Substitution trials on a nanobody against RQC P-site tRNA stabilizing factor

Target, RQC P-site tRNA stabilizing factor from Clostridia: MRLDKFLKVSRLIPRRAVAQDVLREGLVTVNGRPAKPATRVKPGDVVVLSLGHRTIKFEVVGLAEHVTAKEAPGLYRFLED

Starting nanobody, numbered sequentially along the chain: QVQLQESGGGLVQAGGSLRLSCAASERASDLKIMGWFRQGPGKEREFAAAISLSGGSTYYADSVKGRFTISRDNDKNTVYLQMNSLKPDDTAVYYCAAGEQELERLARDSIFYEYWGQGTQVTVSS

Computed backbone of the complex, before any changes:
Amino acid sequence: MRLDKFLKVSRLIPRRAVAQDVLREGLVTVNGRPAKPATRVKPGDVVVLSLGHRTIKFEVVGLAEHVTAKEAPGLYRFLED
Amino acid sequence: QVQLQESGGGLVQAGGSLRLSCAASERASDLKIMGWFRQGPGKEREFAAAISLSGGSTYYADSVKGRFTISRDNDKNTVYLQMNSLKPDDTAVYYCAAGEQELERLARDSIFYEYWGQGTQVTVSS
């Protein structure tokens, strides 16, 4: 699944244009490599968002084309620093 | 679609108070968090305050703690930001924001909020 779509579907970055901008700015890595909007992700992948003042690290747990807002957090798991 | 309407901005002297309001459209059952971000002249947009709509937990930027209070009207989809002891540095456009996820680590950064108001100007004169 494209990472920009995953971020939207999981509701982590629910505005897809914002997810694309964050990715194009080089603020995201997947398994330690810089990611782009079209970067594909799969369960087990580790994603890091760099927000300047802090980072957010998560593991992809599942993929789905559509989930409800209640189901969306089940697609990922936050990781400790 | 969720629509957010801010009100209560204006001009106030330093040391004064203002109360901002943000009304959300009738989709409150899907919203889990509402909050306020602000952008001062020549500055980047920054988090000010947020409130969980399910648990009532509140979150504040260090720069506003003890001066600002976020609250919610249980009968309406409305949140309030009571701003006391205002300083010239509080001069900014204040944006209401709302999201469908209720996680503390997501509350403080604008990229995690889906819905946004148009902003209301607050100007604090010395």

All structures and binding outcomes here were computed, and none was measured.

Trial 1. The binder with L to D at position 103, in CDR3, was predicted to engage the target more strongly than the starting design did. Both side chains lay against target F78, so the contacts did not explain the gain. This variant became the running best.

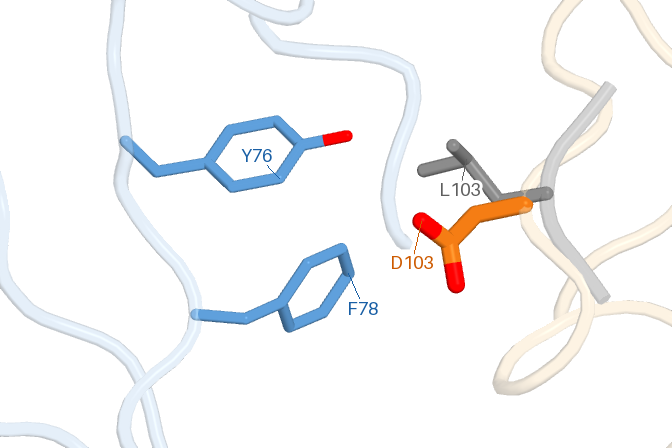
L to D at position 103 with target Y76 and F78, showing the old side chain gray, the new one orange and target residues blue. Here and below, any dashes link polar atoms that lie close in one sampled model; the text goes by what most predictions agree on, which may be fewer bonds.

Trial 2. Substituting E to F at position 100, D to G at 109 and I to F at 111, all in CDR3, greatly reduced predicted affinity. Two salt bridges disappeared, binder E100 with target R11 and binder D109 with target R54, and binder R108 sat near the like-charged R54. Added nonpolar contacts, including binder F111 with target L51, apparently could not compensate.

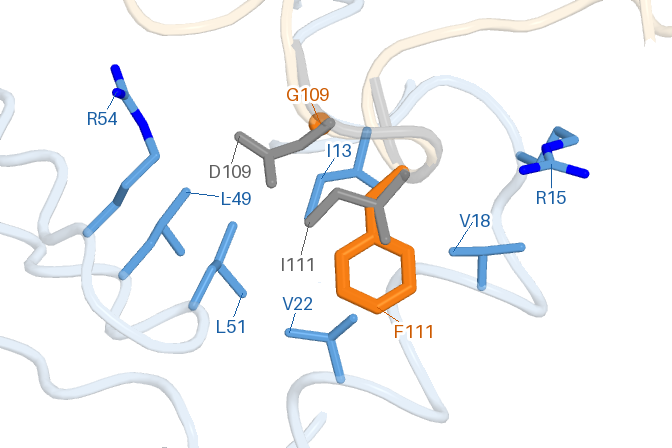
I to F at position 111 and D to G at 109, with target V18, V22, L51 and R54.

Trial 3. D to S at position 30 (CDR1) and S to R at 52 (CDR2) left the modelled hold on the target tighter. Position 30 now only grazed target A69, position 52 made no stable contact before or after, and binder Q101 lost a hydrogen bond to target Y76. None of this accounted for the improvement. Both substitutions were carried forward.

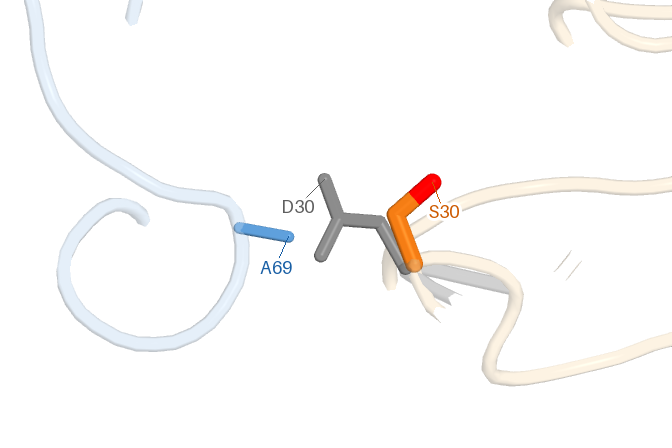
D to S at position 30, with target A69.

Trial 4. The binder with D to G at position 103, R to L at 105 and D to M at 109 was a far weaker predicted hit than the running best, and could not be placed reliably. Previously, binder D103 and R105 had touched target F78, while binder D109 had hydrogen-bonded to target H53 and paired with R54. Uncharged methionine could not supply that salt bridge, one plausible contributor.

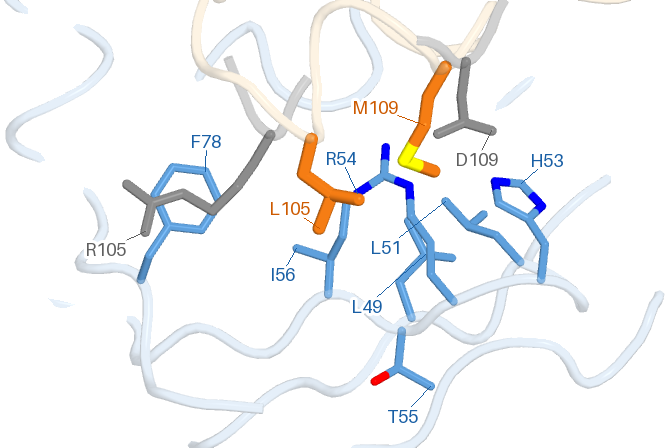
R to L at position 105 and D to M at 109, overlaid on the earlier pose, with target H53, R54 and F78.

Trial 5. Under G to N at position 99, E to D at 102 and Y to F at 113, all in CDR3, predicted binding improved. Positions 99 and 102 had no lasting target contact, and 113 still only brushed target P14 and R15. Elsewhere, binder Q101 gained contact with target P73 and a hydrogen bond to the A69 backbone, while binder E100 left A69, suggesting an indirect effect on the loop. All three substitutions entered the running best.

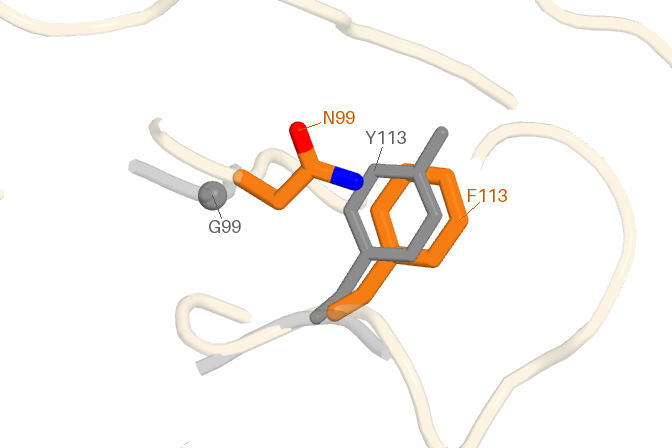
Y to F at position 113 and G to N at 99, with no target residue near enough to draw.

Trial 6. When D to R at position 109 and F to Y at 112 were made, predicted binding went down sharply, with no dependable pose. Arginine put a positive charge where aspartate had paired with target R54. Tyrosine added a hydroxyl to a ring that had sat among nonpolar target I13, L49, L51 and I56. Either mismatch could have been responsible.

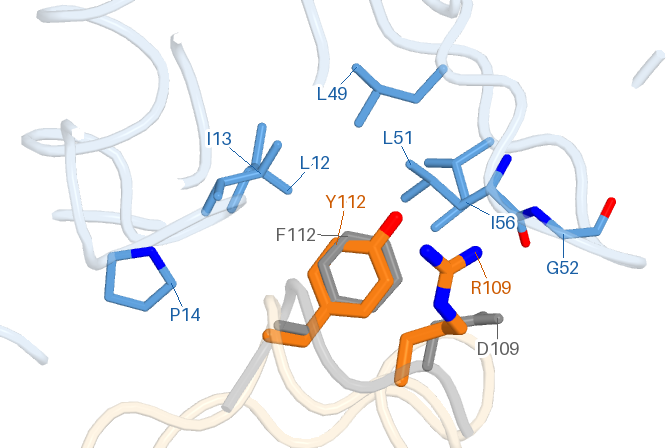
F to Y at position 112 and D to R at 109, with target I13, L49, L51 and I56.

Trial 7. The variant with E to R at position 100 and Q to E at 101 engaged the target less strongly in the model than the running best did. The salt bridge from position 100 to target R11 became a probably repulsive meeting of positive charges. Binder E101 still touched target R11 and P73, but hydrogen-bonded to Y76 instead of the A69 backbone.

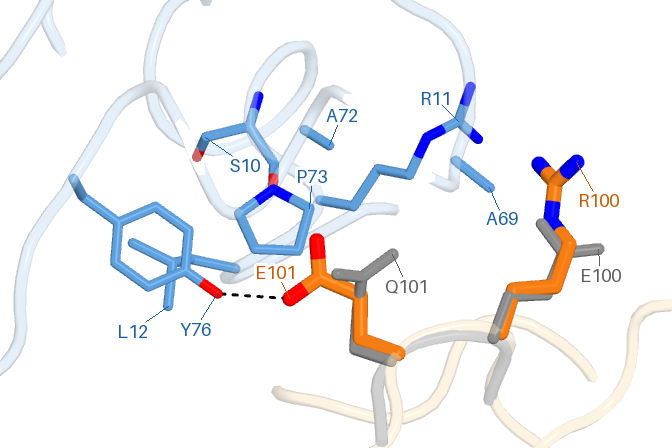
Q to E at position 101 and E to R at 100, with target R11, A69, P73 and Y76.

Trial 8. Substituting L to Q at position 106 and D to Y at 109 cut computed affinity severely. The binder's polar Q106 kept target F78 but lost L12. Binder Y109 rested on target L51 and R54 without the salt bridge or the H53 hydrogen bond, and binder R105 lost its backbone hydrogen bond to R54. Bulk seemed a poor replacement for these polar links.

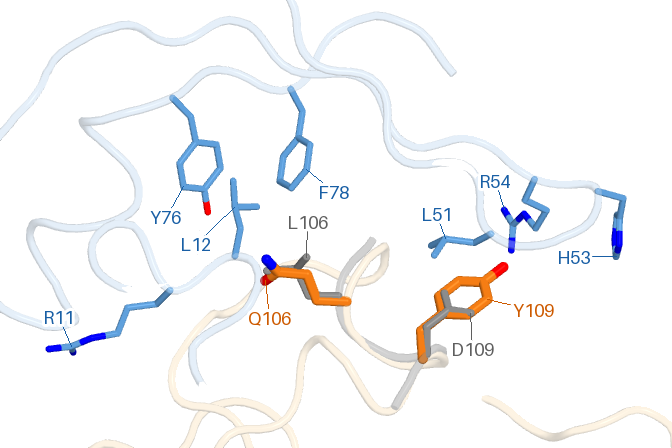
D to Y at position 109 and L to Q at 106, with target L12, H53, R54 and F78.

Trial 9. E to V at position 100, D to I at 103 and I to V at 111 left the predicted hold much looser, and the pose uncertain. The set removed two acids, including the partner of target R11, and shortened the side chain spanning target I13, V18, V22 and L51. Their effects could not be separated.

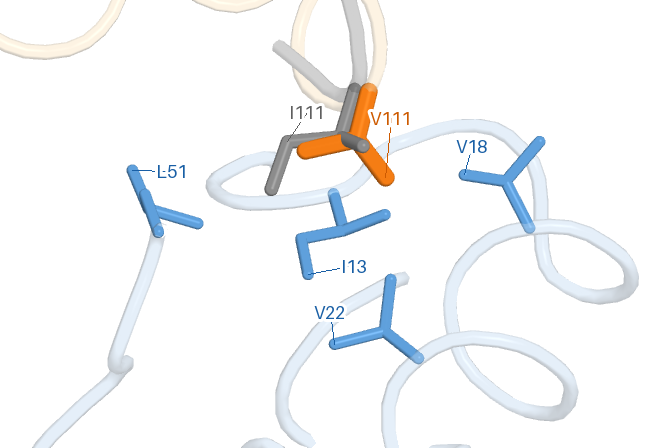
I to V at position 111, overlaid on the earlier pose, with target I13, V18, V22 and L51.

Trial 10. The binder with E to D at position 100, F to L at 112 and E to D at 114 was a much weaker computed hit than the running best. The shorter acids kept their respective partners, target R11 and P14. Binder L112, however, only skimmed the hydrophobic patch that phenylalanine had occupied, making the missing ring the likeliest cause, though it was not tested alone.

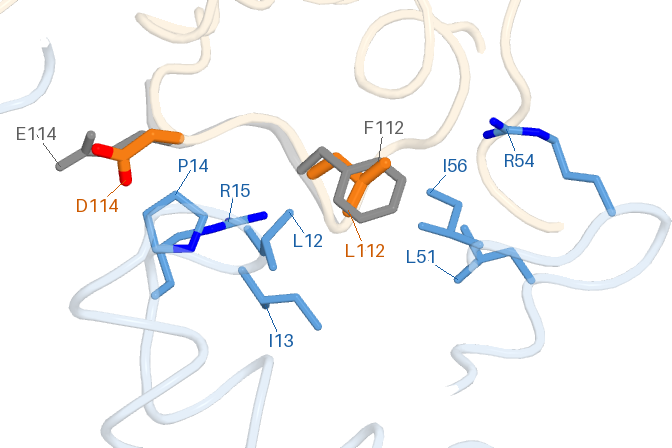
F to L at position 112 and E to D at 114, with target I13, P14, L51 and I56.

Trial 11. Under E to Y at position 100 and D to L at 109, predicted binding was badly impaired, and no trustworthy pose emerged. As in trial 2, the acidic partners of target R11 and R54 were both removed, this time with binder I111 intact. This again pointed to charge pairing.

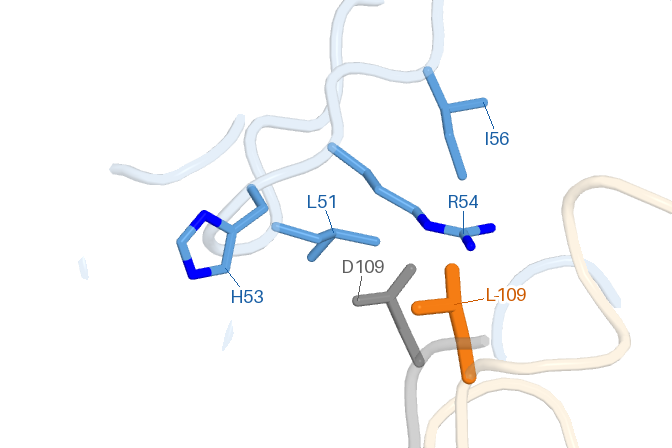
D to L at position 109, with target L51, H53 and R54.

Trial 12. With Q to M at position 101 and E to A at 114, modelled binding fell steeply. Position 101 exchanged target R11, P73 and A69 for L51, and position 114 moved from target P14 to R54. Binder D103 and D109 came away from target F78 and L51, respectively. Such different partners suggested that the whole binder had shifted.

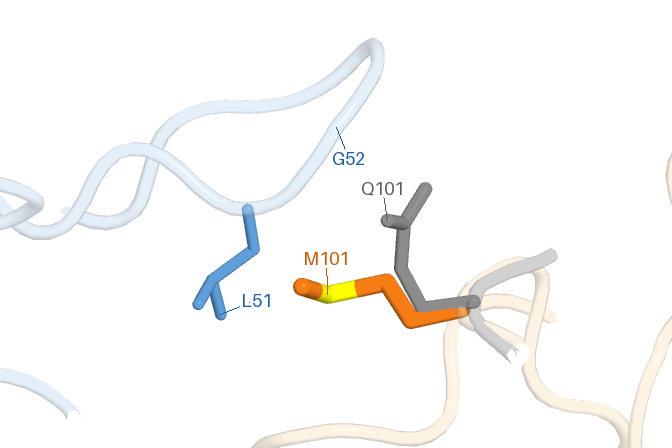
Q to M at position 101, with the old binder overlaid on the new pose beside target L51 and G52.

Trial 13. The variant with D to E at position 109, F to E at 112 and E to L at 114 was predicted to engage the target far less strongly than the running best did. Its placement was unresolved. Position 109 kept its charge, but glutamate at 112 would have faced nonpolar target side chains, where burying an acid was probably costly.

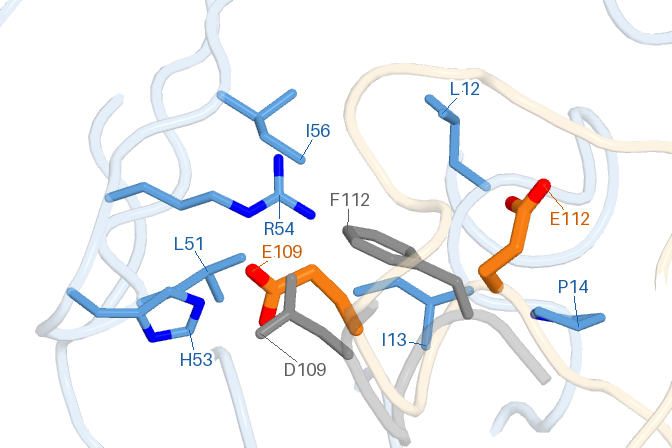
D to E at position 109 and F to E at 112, overlaid on the earlier pose, with target I13, L51, R54 and I56.

Trial 14. Substituting L to P at position 106, F to L at 112 and F to M at 113 greatly lowered expected affinity and gave no reliable pose. Proline may have distorted the backbone where leucine had met target L12 and F78, compounding the loss of the ring at 112.

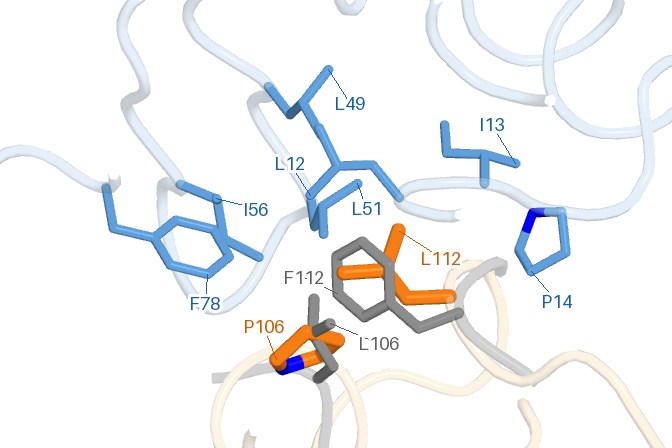
F to L at position 112 and L to P at 106, with target L12, I13, L51 and F78.

Trial 15. L to F at position 106 left the computed hold looser than that of the running best. The ring still touched target L12 and F78, and binder F112 gained L12. However, binder Q101 lost target A69 and P73, and binder D103 lost F78, as though the larger side chain had displaced its neighbours.

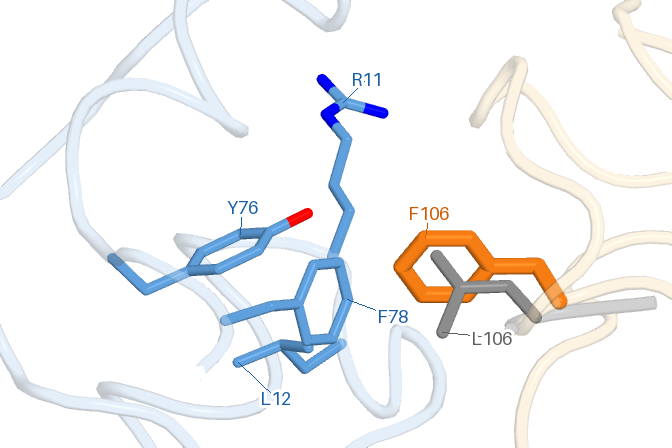
L to F at position 106, with target L12, Y76 and F78.

Trial 16. The binder with D to L at position 103 and F to Y at 113 was a far weaker predicted hit than the running best, with no convincing placement. Both substitutions restored starting residues, which had once contacted target F78 and R15, respectively. The direction agreed with trial 1, but the contacts did not explain the size of the drop.

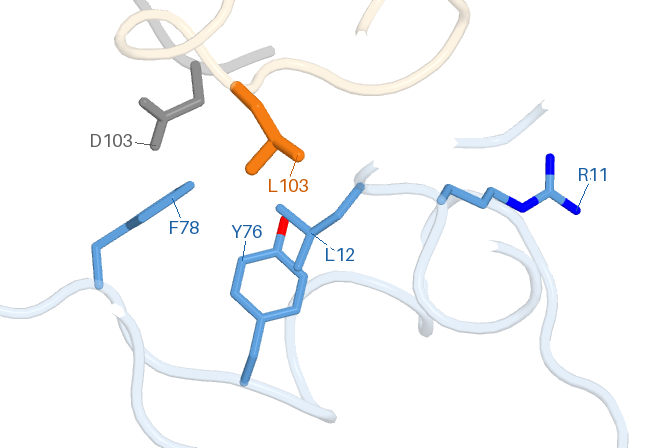
D to L at position 103, overlaid on the earlier pose, with target Y76 and F78.

Trial 17. Under D to G at position 103, R to I at 105 and F to Q at 113, modelled binding was heavily impaired and the pose indeterminate. As in trial 4, two binder residues touching target F78 were replaced together. Lost packing or added flexibility from glycine may have unsettled that stretch.

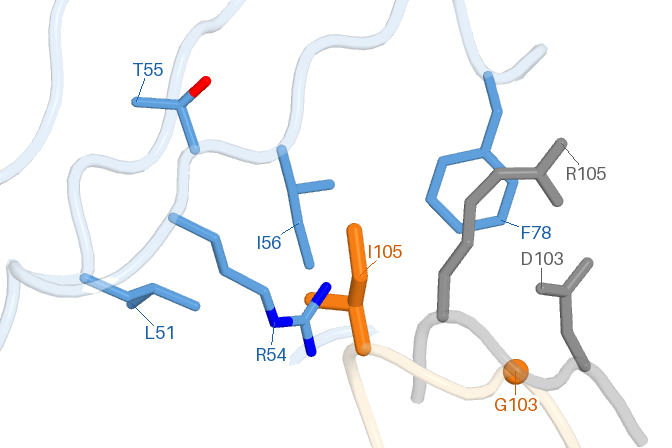
R to I at position 105 and D to G at 103, overlaid on the earlier pose, with target R54 and F78.

Trial 18. After I to F at position 111 and F to M at 112, predicted binding went down. Binder F111 lost target V18, binder M112 retained only target I56, and binder D103 and L106 lost target F78 and L12, respectively. New backbone hydrogen bonds from binder S110 and F113 to target R15 apparently did not offset the poorer packing.

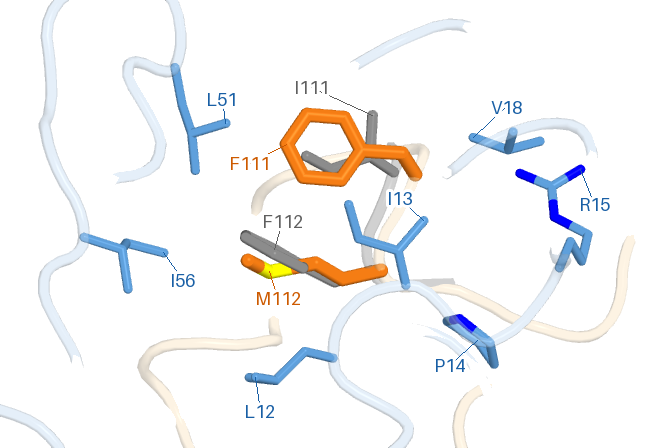
I to F at position 111 and F to M at 112, with target I13, R15, V18 and I56.

Trial 19. The variant with L to V at position 106 was predicted to engage the target less strongly than the running best did. Valine scarcely reached target L12 and F78, and binder Q101 lost its hydrogen bond to target A69. Despite gains elsewhere, such as framework W116 meeting target R15, valine seemed too short for this site.

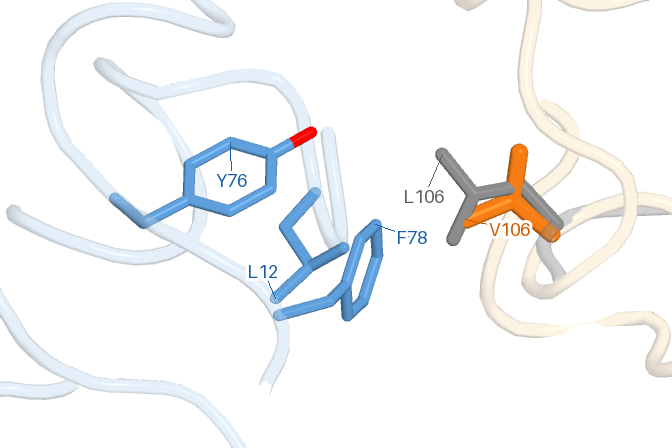
L to V at position 106, with target L12, Y76 and F78.

The best design overall came from trial 5 and was predicted to bind far better than the start, with a confidently modelled interface. It carried D to S at position 30, S to R at 52, G to N at 99, E to D at 102, L to D at 103 and Y to F at 113.

Final sequence: QVQLQESGGGLVQAGGSLRLSCAASERASSLKIMGWFRQGPGKEREFAAAIRLSGGSTYYADSVKGRFTISRDNDKNTVYLQMNSLKPDDTAVYYCAANEQDDERLARDSIFFEYWGQGTQVTVSS

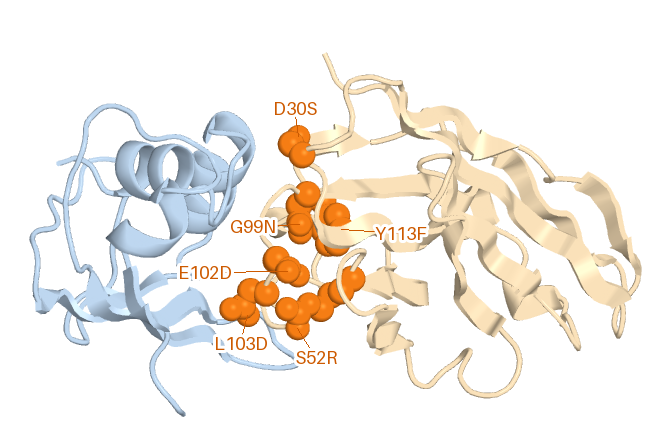
The final complex, with the target pale blue, the binder pale orange and side chains that differ from the start as orange spheres.

The predictions favored a CDR3 that combined closely fitted hydrophobic side chains with acids facing the target's arginines. Binder I111 and F112 covered the patch formed by target I13, V18, V22, L49, L51 and I56. At binder position 106, leucine suited target L12 and F78 better than either smaller valine or larger phenylalanine. Binder E100 and D109 paired with target R11 and R54. In support, binder Q101 hydrogen-bonded to target A69, binder D103 and R105 lay against target F78, and binder E114 met target P14. Aspartate was preferred to leucine at 103.

The predictions disfavored variants that removed or reversed the charges at 100 and 109, resized 111, or made 112 nonaromatic or more polar. Only positions 103 and 106 were tested singly, so the other preferences remained inferences from combined substitutions.